# Minibinder variants against Enterococcus thioredoxin

The target was thioredoxin from Enterococcus: MIIPKSIEELAGYAEKGKNVFFFTADWCGDCNFIKPQMPEIEAEFPQFKFIQVDRDEYIDVAAEWNIFGIPSFVVVNDGQELGRLVNKNRKTKDEIAGFLQRVEG

The starting minibinder was: NTMSKAGQEAFIKRWFKRQAARNGLGGVKWSDFKKFMEGSPLYKDVQSLWAKVNNAKSQSERRMAFLRLLKVIGKIFKKFKKIEKAKMQ

Predicted structure:
């Protein structure tokens, strides 16, 4: 899991490559439920880079991208959104993996 | 959704206040940052990116333009922060 150190790094991942943006916050219990399981998901989908985005640090990005609940996932390929899993619900590993499989096609 | 010139300034002012608070610059005035930003060689890029946000033909295009805008004002803020921190030394 890559954690951008700046808006410049975050923007770089949005502009180039096939990346999964994982929106999260430290206070978020549902986020902390899925975080320990993310390495298995990353291993299943090595074609994606996984970018952890703190929703509070990047509140303006979250607002512009309509991230109205966390944990949420957005897949972007070279600046083009391919799909999203955005809601307030706790998500399981299988739900996230299913979403990523559907985005791949 | 187009954002007026006043709305653009209000957005960057709110964004600046958050960045300043997070970086130990809570006592620094918006007017000082505004003057610094408007004198920056990057300010033409800020203006161009707002136009791209307003003229975007899709949500993806708008979101990317907005992200690039945050990148540019972030670069301006980093330089401003370095100068302001030096004054505190």
């Amino acid at each position: 899991m890559i954690i951008p150190k700046s808006i410049e790094e975050l923007a770089g991942y949005a502009e180039k490559g096939k990346n999964v943006f994982f929106f999260t916050a430290d206070w978020c219990g549902d986020c902390n439920f899925i975080k320990p399981q993310m390495p298995e998901i990353e291993a299943e989908f090595p074609q994606f880079k996984f970018i952890q985005v703190d929703r509070d640090e990047y509140i303006d990005v979250a607002a512009e991208w309509n991230i109205f609940g966390i944990p949420s996932f957005v897949v972007v390929n070279d600046g083009q959104e391919l799909g999203r899993l955005v809601n307030k619900n706790r998500k399981t590993k299988d739900e996230i993996a299913g979403f990523l499989q559907r985005v791949e096609g | 959704n187009t954002m007026s010139k006043a709305g653009q300034e209000a957005f960057i002012k709110r964004w600046f206040k958050r960045q300043a608070a997070r970086n130990g610059l809570g006592g620094v005035k918006w007017s000082d940052f505004k003057k610094f930003m408007e004198g920056s060689p990057l300010y033409k890029d800020v203006q161009s990116l707002w136009a791209k946000v307003n003229n975007a033909k899709s949500q993806s295009e708008r979101r990317m333009a907005f992200l690039r805008l945050l990148k540019v004002i972030g670069k301006i803020f980093k330089k401003f922060k370095k100068i302001e921190k030096a004054k505190m030394q």

All structures and binding outcomes below were computed predictions, not measurements.

## p.Arg22Lys

In binder helix 1, p.Arg22Lys replaced an arginine that hydrogen-bonded to the backbone of target Asp56 and Glu57. Predicted binding was essentially flat, and the starting design remained the current lead. The lysine formed a salt bridge with target Glu57, which may have compensated for the lost hydrogen bonds.

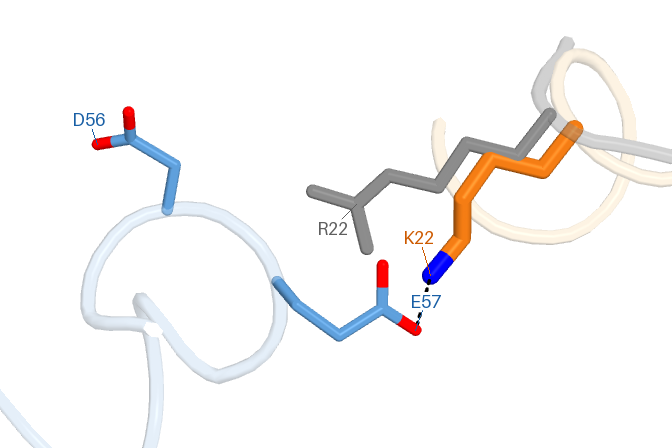
The p.Arg22Lys site, with the old side chain in gray, the new one in orange, and target Asp56 and Glu57 in blue. Only one of the repeated predictions is pictured each time, with dashes for its possible hydrogen bonds; the discussion ignores those that don't recur across predictions.

## p.Phe11Asn and p.Arg18Lys

This design changed two helix 1 residues: Phe11, which lay against target Asp60, and Arg18, which paired with that aspartate and touched target Ile59. The computed verdict was strongly detrimental. Asn11 only grazed Asp60, while Lys18 kept the salt bridge but lost Ile59. Reduced nonpolar packing may have been responsible, although neither mutation was tested alone.

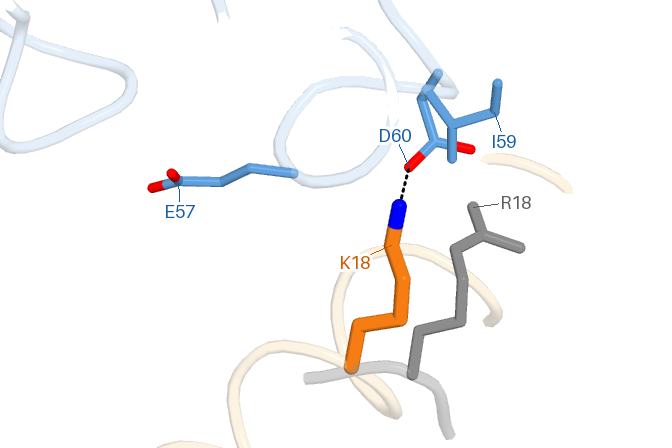
The p.Arg18Lys site with target Glu57, Ile59 and Asp60.

## p.Lys71Ala

In binder helix 4, p.Lys71Ala shortened a side chain that rested on target Glu8 and Ala11. The prediction was favorable, and this design became the current lead. Ala71 still touched Glu8, and binder Ser60 gained a hydrogen bond to the backbone of target Gly79. A small, helix-favoring residue may have let helix 4 settle more comfortably against the target.

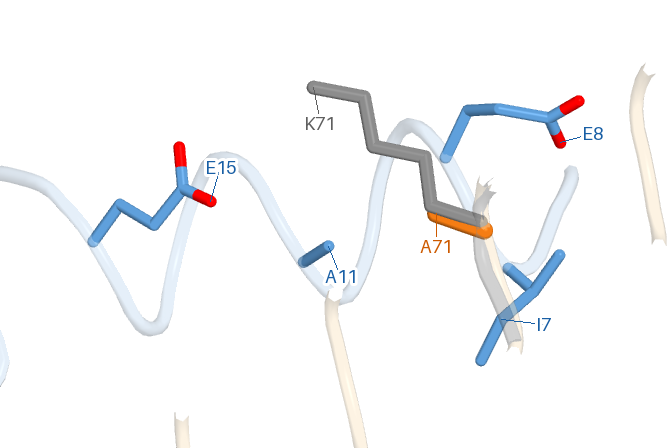
The p.Lys71Ala site with target Ile7, Glu8, Ala11 and Glu15.

## p.Gly74Lys

One turn along helix 4, p.Gly74Lys replaced a glycine that scarcely reached target Ile7 and Glu8. Predicted binding fell far below that of the current lead. Lys74 packed against Ile7, but despite some new packing elsewhere, the binder lost hydrogen bonds to the backbone of target Glu57 and Gly79. The long side chain probably needed more room than this position offered.

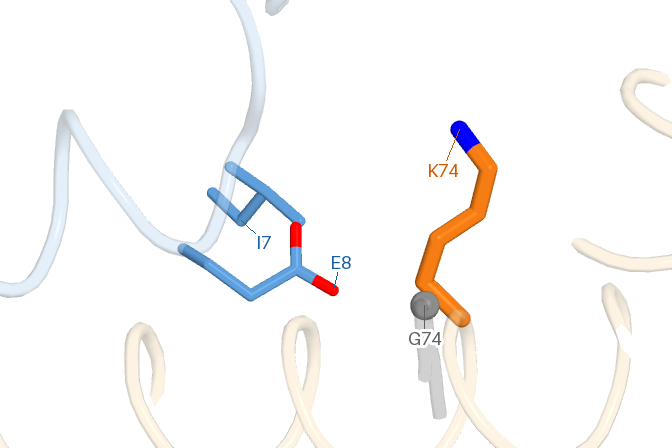
The p.Gly74Lys mutation beside target Ile7 and Glu8.

## p.Ala71His and p.Lys75His

Histidines replaced binder Ala71 and Lys75, helix 4 residues that both contacted target Glu8. This variant was predicted to be highly detrimental. His71 still touched Glu8, His75 made no stable target contact, and binder Arg63 lost its hold on target Glu64 and Asn66. Either added bulk at position 71 or loss of the lysine beside an acidic residue could have contributed.

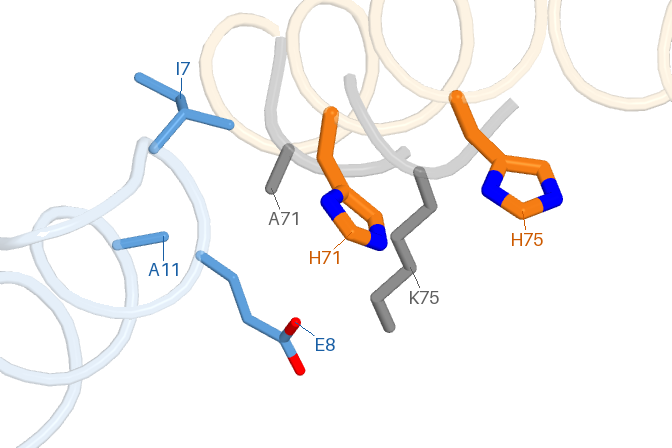
The p.Ala71His and p.Lys75His mutations with target Ile7, Glu8 and Ala11.

## p.Arg18Val

The p.Arg18Val mutation removed the helix 1 arginine that touched target Ile59 and formed a salt bridge with target Asp60. It had no appreciable predicted effect and was not retained. Val18 made no lasting target contact, while contacts along helix 4 were both gained and lost. The salt bridge therefore appeared dispensable in this setting.

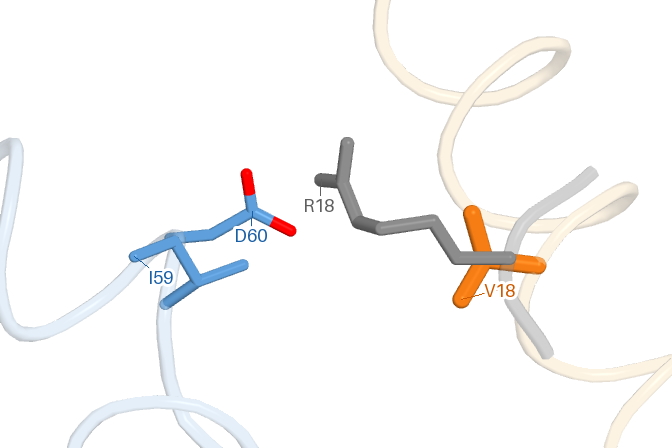
The p.Arg18Val site with target Ile59 and Asp60.

## p.Leu67Gln

In helix 4, p.Leu67Gln replaced a leucine nestled against target Ile7, Leu10 and Ala11. Predicted binding dropped steeply. The variant could not be placed reliably on the target, so its contacts were unknown. Glutamine is similar to leucine in size, but its polar amide was probably costly to bury against side chains that offered no hydrogen-bond partners.

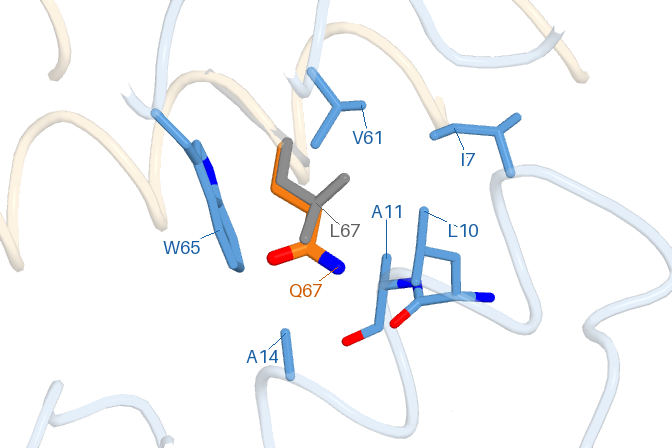
The p.Leu67Gln variant laid onto the earlier design's pose, with target Ile7, Leu10, Ala11, Ala14, Val61 and Trp65.

## p.Arg18Tyr

With p.Arg18Tyr, an aromatic ring replaced the binder arginine that contacted target Ile59 and Asp60. The modelled verdict was detrimental. Tyr18 packed against target Asp56 and Ile59 and hydrogen-bonded to the Asp56 backbone, while binder Arg22 lost its bonds to the target backbone. Since valine had been tolerated, disturbance of Arg22 seemed a likelier cause than the missing salt bridge.

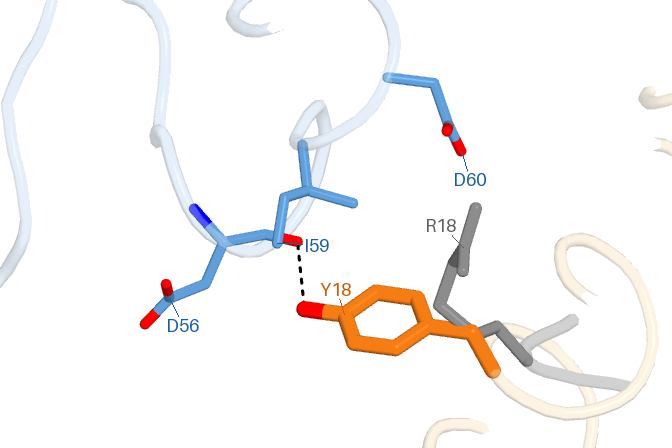
The p.Arg18Tyr site with target Asp56, Ile59 and Asp60.

## p.Ser60Lys and p.Arg63Ser

These mutations lay early in helix 4. Binder Ser60 had hydrogen-bonded to the backbone of target Gly79 and Glu81, and binder Arg63 had engaged target Glu64, Trp65, Asn66 and Glu81. The prediction for the pair was unfavorable. Lys60 merely rested on Glu81, and Ser63 kept contact with Glu64 and Trp65 but lost the Asn66 hydrogen bond and Glu81 salt bridge. New bonds from binder Gln59 to target Glu64 apparently did not compensate, though the two mutations' effects could not be separated.

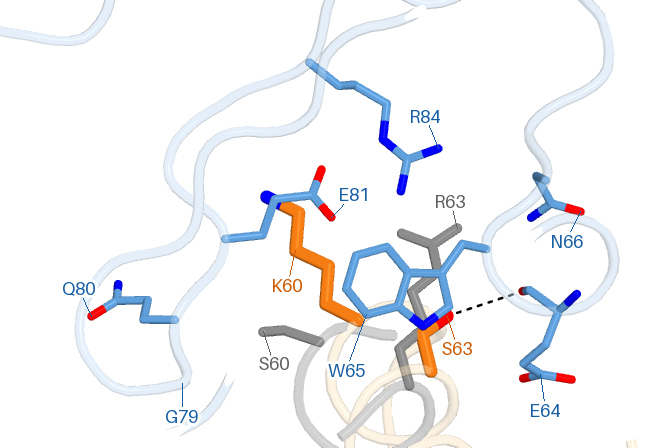
The p.Ser60Lys and p.Arg63Ser mutations with target Glu64, Trp65, Asn66, Gly79, Gln80, Glu81 and Arg84.

## p.Phe66Lys and p.Lys78Met

This helix 4 design replaced Phe66, which lay across target Asp60 and Glu64, and Lys78, which formed a salt bridge with target Glu8. Predicted binding was sharply down. Lys66 formed a salt bridge with Glu64 but left Asp60, and Met78 had no persistent target contact. One new charge pair was perhaps a poor exchange for the aromatic packing and the old salt bridge together.

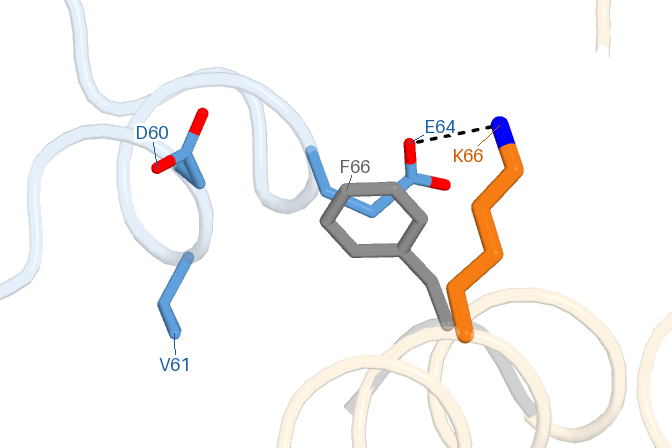
The p.Phe66Lys site with target Asp60, Val61 and Glu64.

## p.Phe11Leu

In helix 1, p.Phe11Leu exchanged the ring resting on target Asp60 for a smaller nonpolar side chain. The computed verdict was beneficial, and the mutation joined p.Lys71Ala in the current lead. Leu11 did not consistently touch the target, but binder Met64 shifted from target Ala14 and Glu15 to Trp65 and Val76, and binder Arg63 gained a backbone hydrogen bond with Trp65. The benefit may thus have been indirect, with the methionine finding more hydrophobic surroundings.

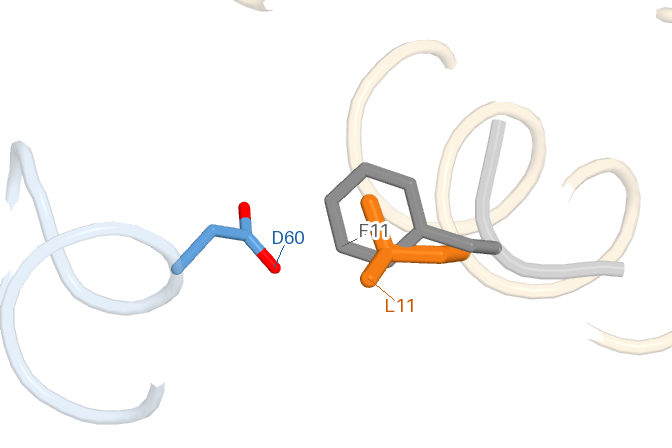
The p.Phe11Leu site with target Asp60.

## p.Arg18Trp

The p.Arg18Trp mutation put the largest aromatic side chain where the binder's arginine met target Ile59 and Asp60. The prediction was strongly unfavorable. Trp18 lay against target Glu57 instead, and binder Arg22 lost its hydrogen bonds to the backbone of target Asp56 and Glu57. As with tyrosine, a bulky ring seemed to interfere with the neighboring arginine.

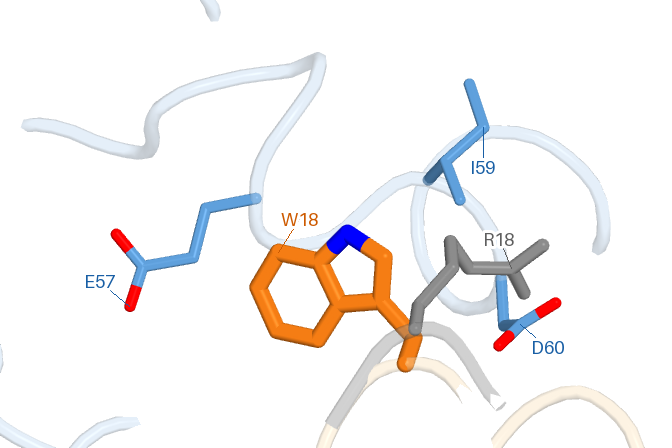
The p.Arg18Trp site with target Glu57, Ile59 and Asp60.

## p.Glu61Asp

In helix 4, p.Glu61Asp shortened an acidic residue that had no regular contact with the target. Predicted binding stayed about level, and the current lead was kept. Asp61 was likewise unengaged, and only the packing of binder Arg63 against target Glu64 was lost. Preserving the charge outside the interface probably changed little.

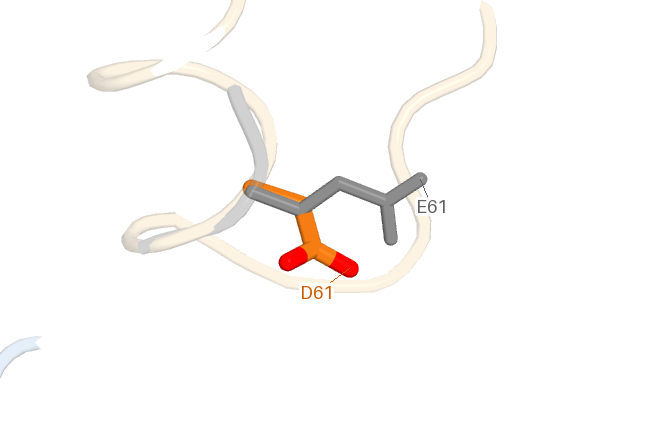
The p.Glu61Asp site, with no target residue near enough to draw.

## p.Phe16Trp and p.Ser60Asn

This design altered Phe16 in helix 1, which lacked stable target contacts, and Ser60 in helix 4, which hydrogen-bonded to the backbone of target Glu81. The variant was predicted to be beneficial, and both mutations entered the current lead. Trp16 stayed out of contact, whereas Asn60 bonded to the backbone of target Gly79 and Glu81 and packed against Gln80. Binder Lys78 lost its salt bridge to target Glu8. The amide's longer reach offered a plausible explanation for the gain, but a contribution from Trp16 could not be excluded.

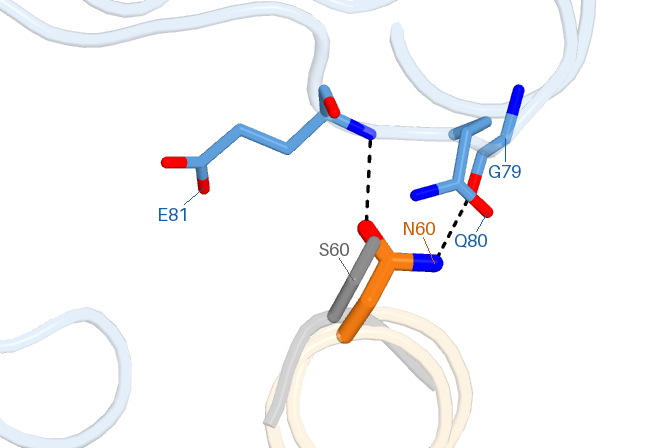
The p.Ser60Asn site with target Gly79, Gln80 and Glu81.

## p.Leu67His

The p.Leu67His mutation replaced the helix 4 leucine that now contacted target Ile7, Leu10, Ala11, Val61 and Trp65. The predicted effect was severely unfavorable. No trustworthy binding arrangement emerged from which to read new contacts. Together with the glutamine variant, this suggested that the target's hydrophobic patch accommodated polar side chains poorly.

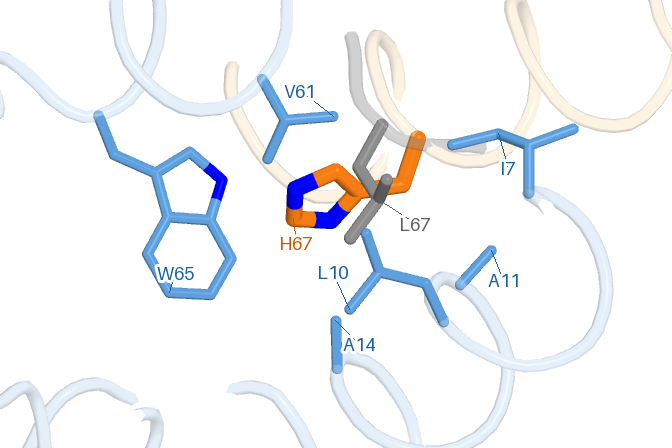
The p.Leu67His site with target Ile7, Leu10, Ala11, Ala14, Val61 and Trp65.

## p.Arg63Lys and p.Leu70Ile

Two conservative helix 4 mutations replaced Arg63, which engaged target Glu64, Trp65, Asn66 and Glu81, and Leu70, which touched target Ile7. Predicted binding went down. Ile70 still touched Ile7, while Lys63 retained Trp65 and the Glu81 salt bridge but lost Glu64 and Asn66. Lysine probably could not reproduce the spread of hydrogen bonds from arginine's guanidinium group, although the β-branched isoleucine may also have mattered.

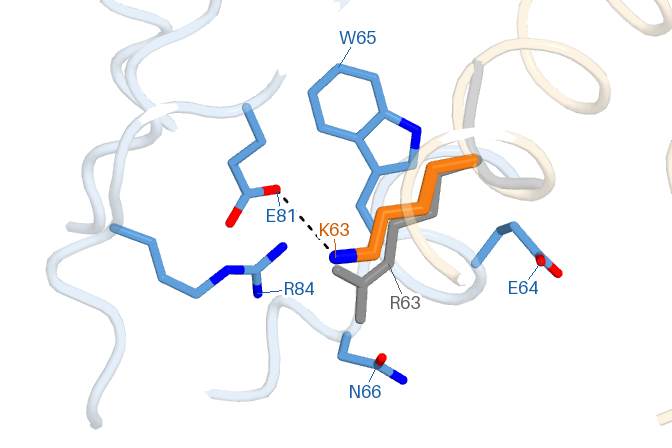
The p.Arg63Lys site with target Glu64, Trp65, Asn66, Glu81 and Arg84.

## p.Arg68Ser

In helix 4, p.Arg68Ser removed an arginine that formed a salt bridge with target Glu15. The computed change was inconsequential, and the mutation was not carried forward. Ser68 hydrogen-bonded to Glu15, and binder Lys78 regained its salt bridge with target Glu8, which together may have balanced the loss.

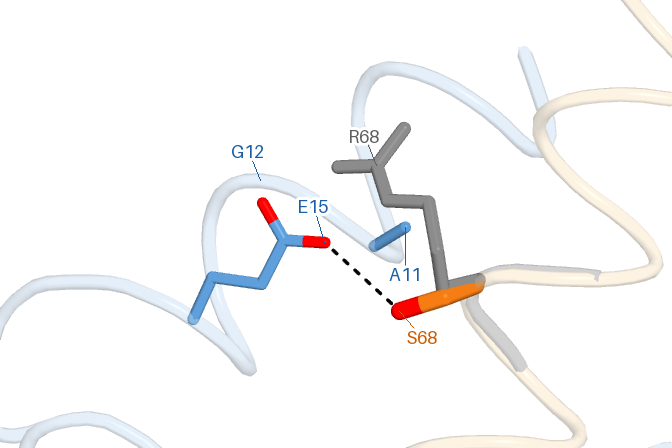
The p.Arg68Ser site with target Ala11, Gly12 and Glu15.

## p.Lys85Leu

Toward the C-terminus of helix 4, p.Lys85Leu replaced a lysine with no sustained target contact. Essentially no effect was predicted, and the current lead stood. Leu85 also stayed clear of the target, which probably explained the tolerance, although binder Arg68 gained a salt bridge with target Glu8.

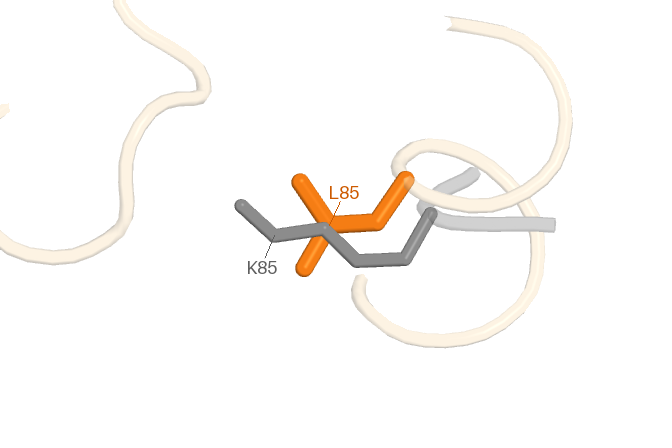
The p.Lys85Leu site, with no target residue near enough to draw.

## The best design and what the predictions favored

The best design carried p.Phe11Leu, p.Phe16Trp, p.Ser60Asn and p.Lys71Ala. It had a confidently modelled interface and ranked far above the starting design in predicted binding.

Its sequence was: NTMSKAGQEALIKRWWKRQAARNGLGGVKWSDFKKFMEGSPLYKDVQSLWAKVNNAKSQNERRMAFLRLLAVIGKIFKKFKKIEKAKMQ

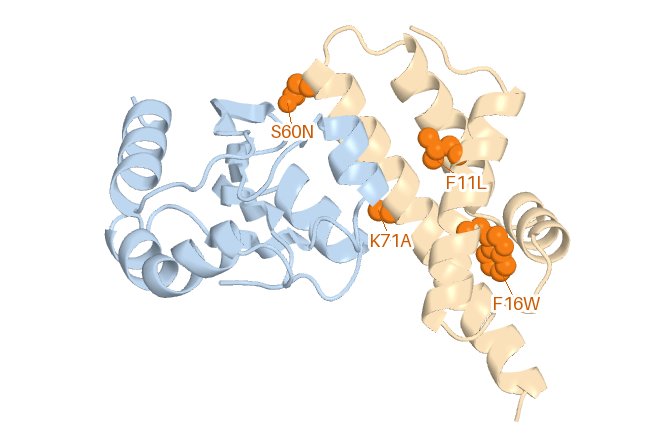
The final complex, with the target in pale blue, the binder in pale orange, and side chains that differ from the start as orange spheres.

The predictions favored an interface carried mainly by binder helix 4. At its center, Leu67 covered the hydrophobic patch of target Ile7, Leu10, Ala11, Val61 and Trp65, flanked by the binder's nonpolar Met64, Phe66 and Leu70. Beside target Ile7 and Glu8, small residues were preferred, with alanine outranking lysine at binder position 71 and glycine far outranking it at 74.

Near the start of that helix, the favored side chains could donate several hydrogen bonds. Binder Arg63 linked target Glu64, Trp65, Asn66 and Glu81, and binder Asn60 reached the backbone of target Gly79 and Glu81. The evidence for both, as for Phe66, came only from paired mutations. In helix 1, leucine was preferred to phenylalanine at position 11, position 18 accepted arginine or valine, and position 22 accepted arginine or lysine.

The predictions argued against polar residues at binder position 67, a long side chain at 74 and aromatic rings at 18, and more tentatively against replacing Arg63 or Phe66. Although this face of the target was acidic, the salt bridges from binder Arg18 and Arg68 could each be given up at little predicted cost, suggesting that nonpolar packing and steric fit mattered more than those charge pairs.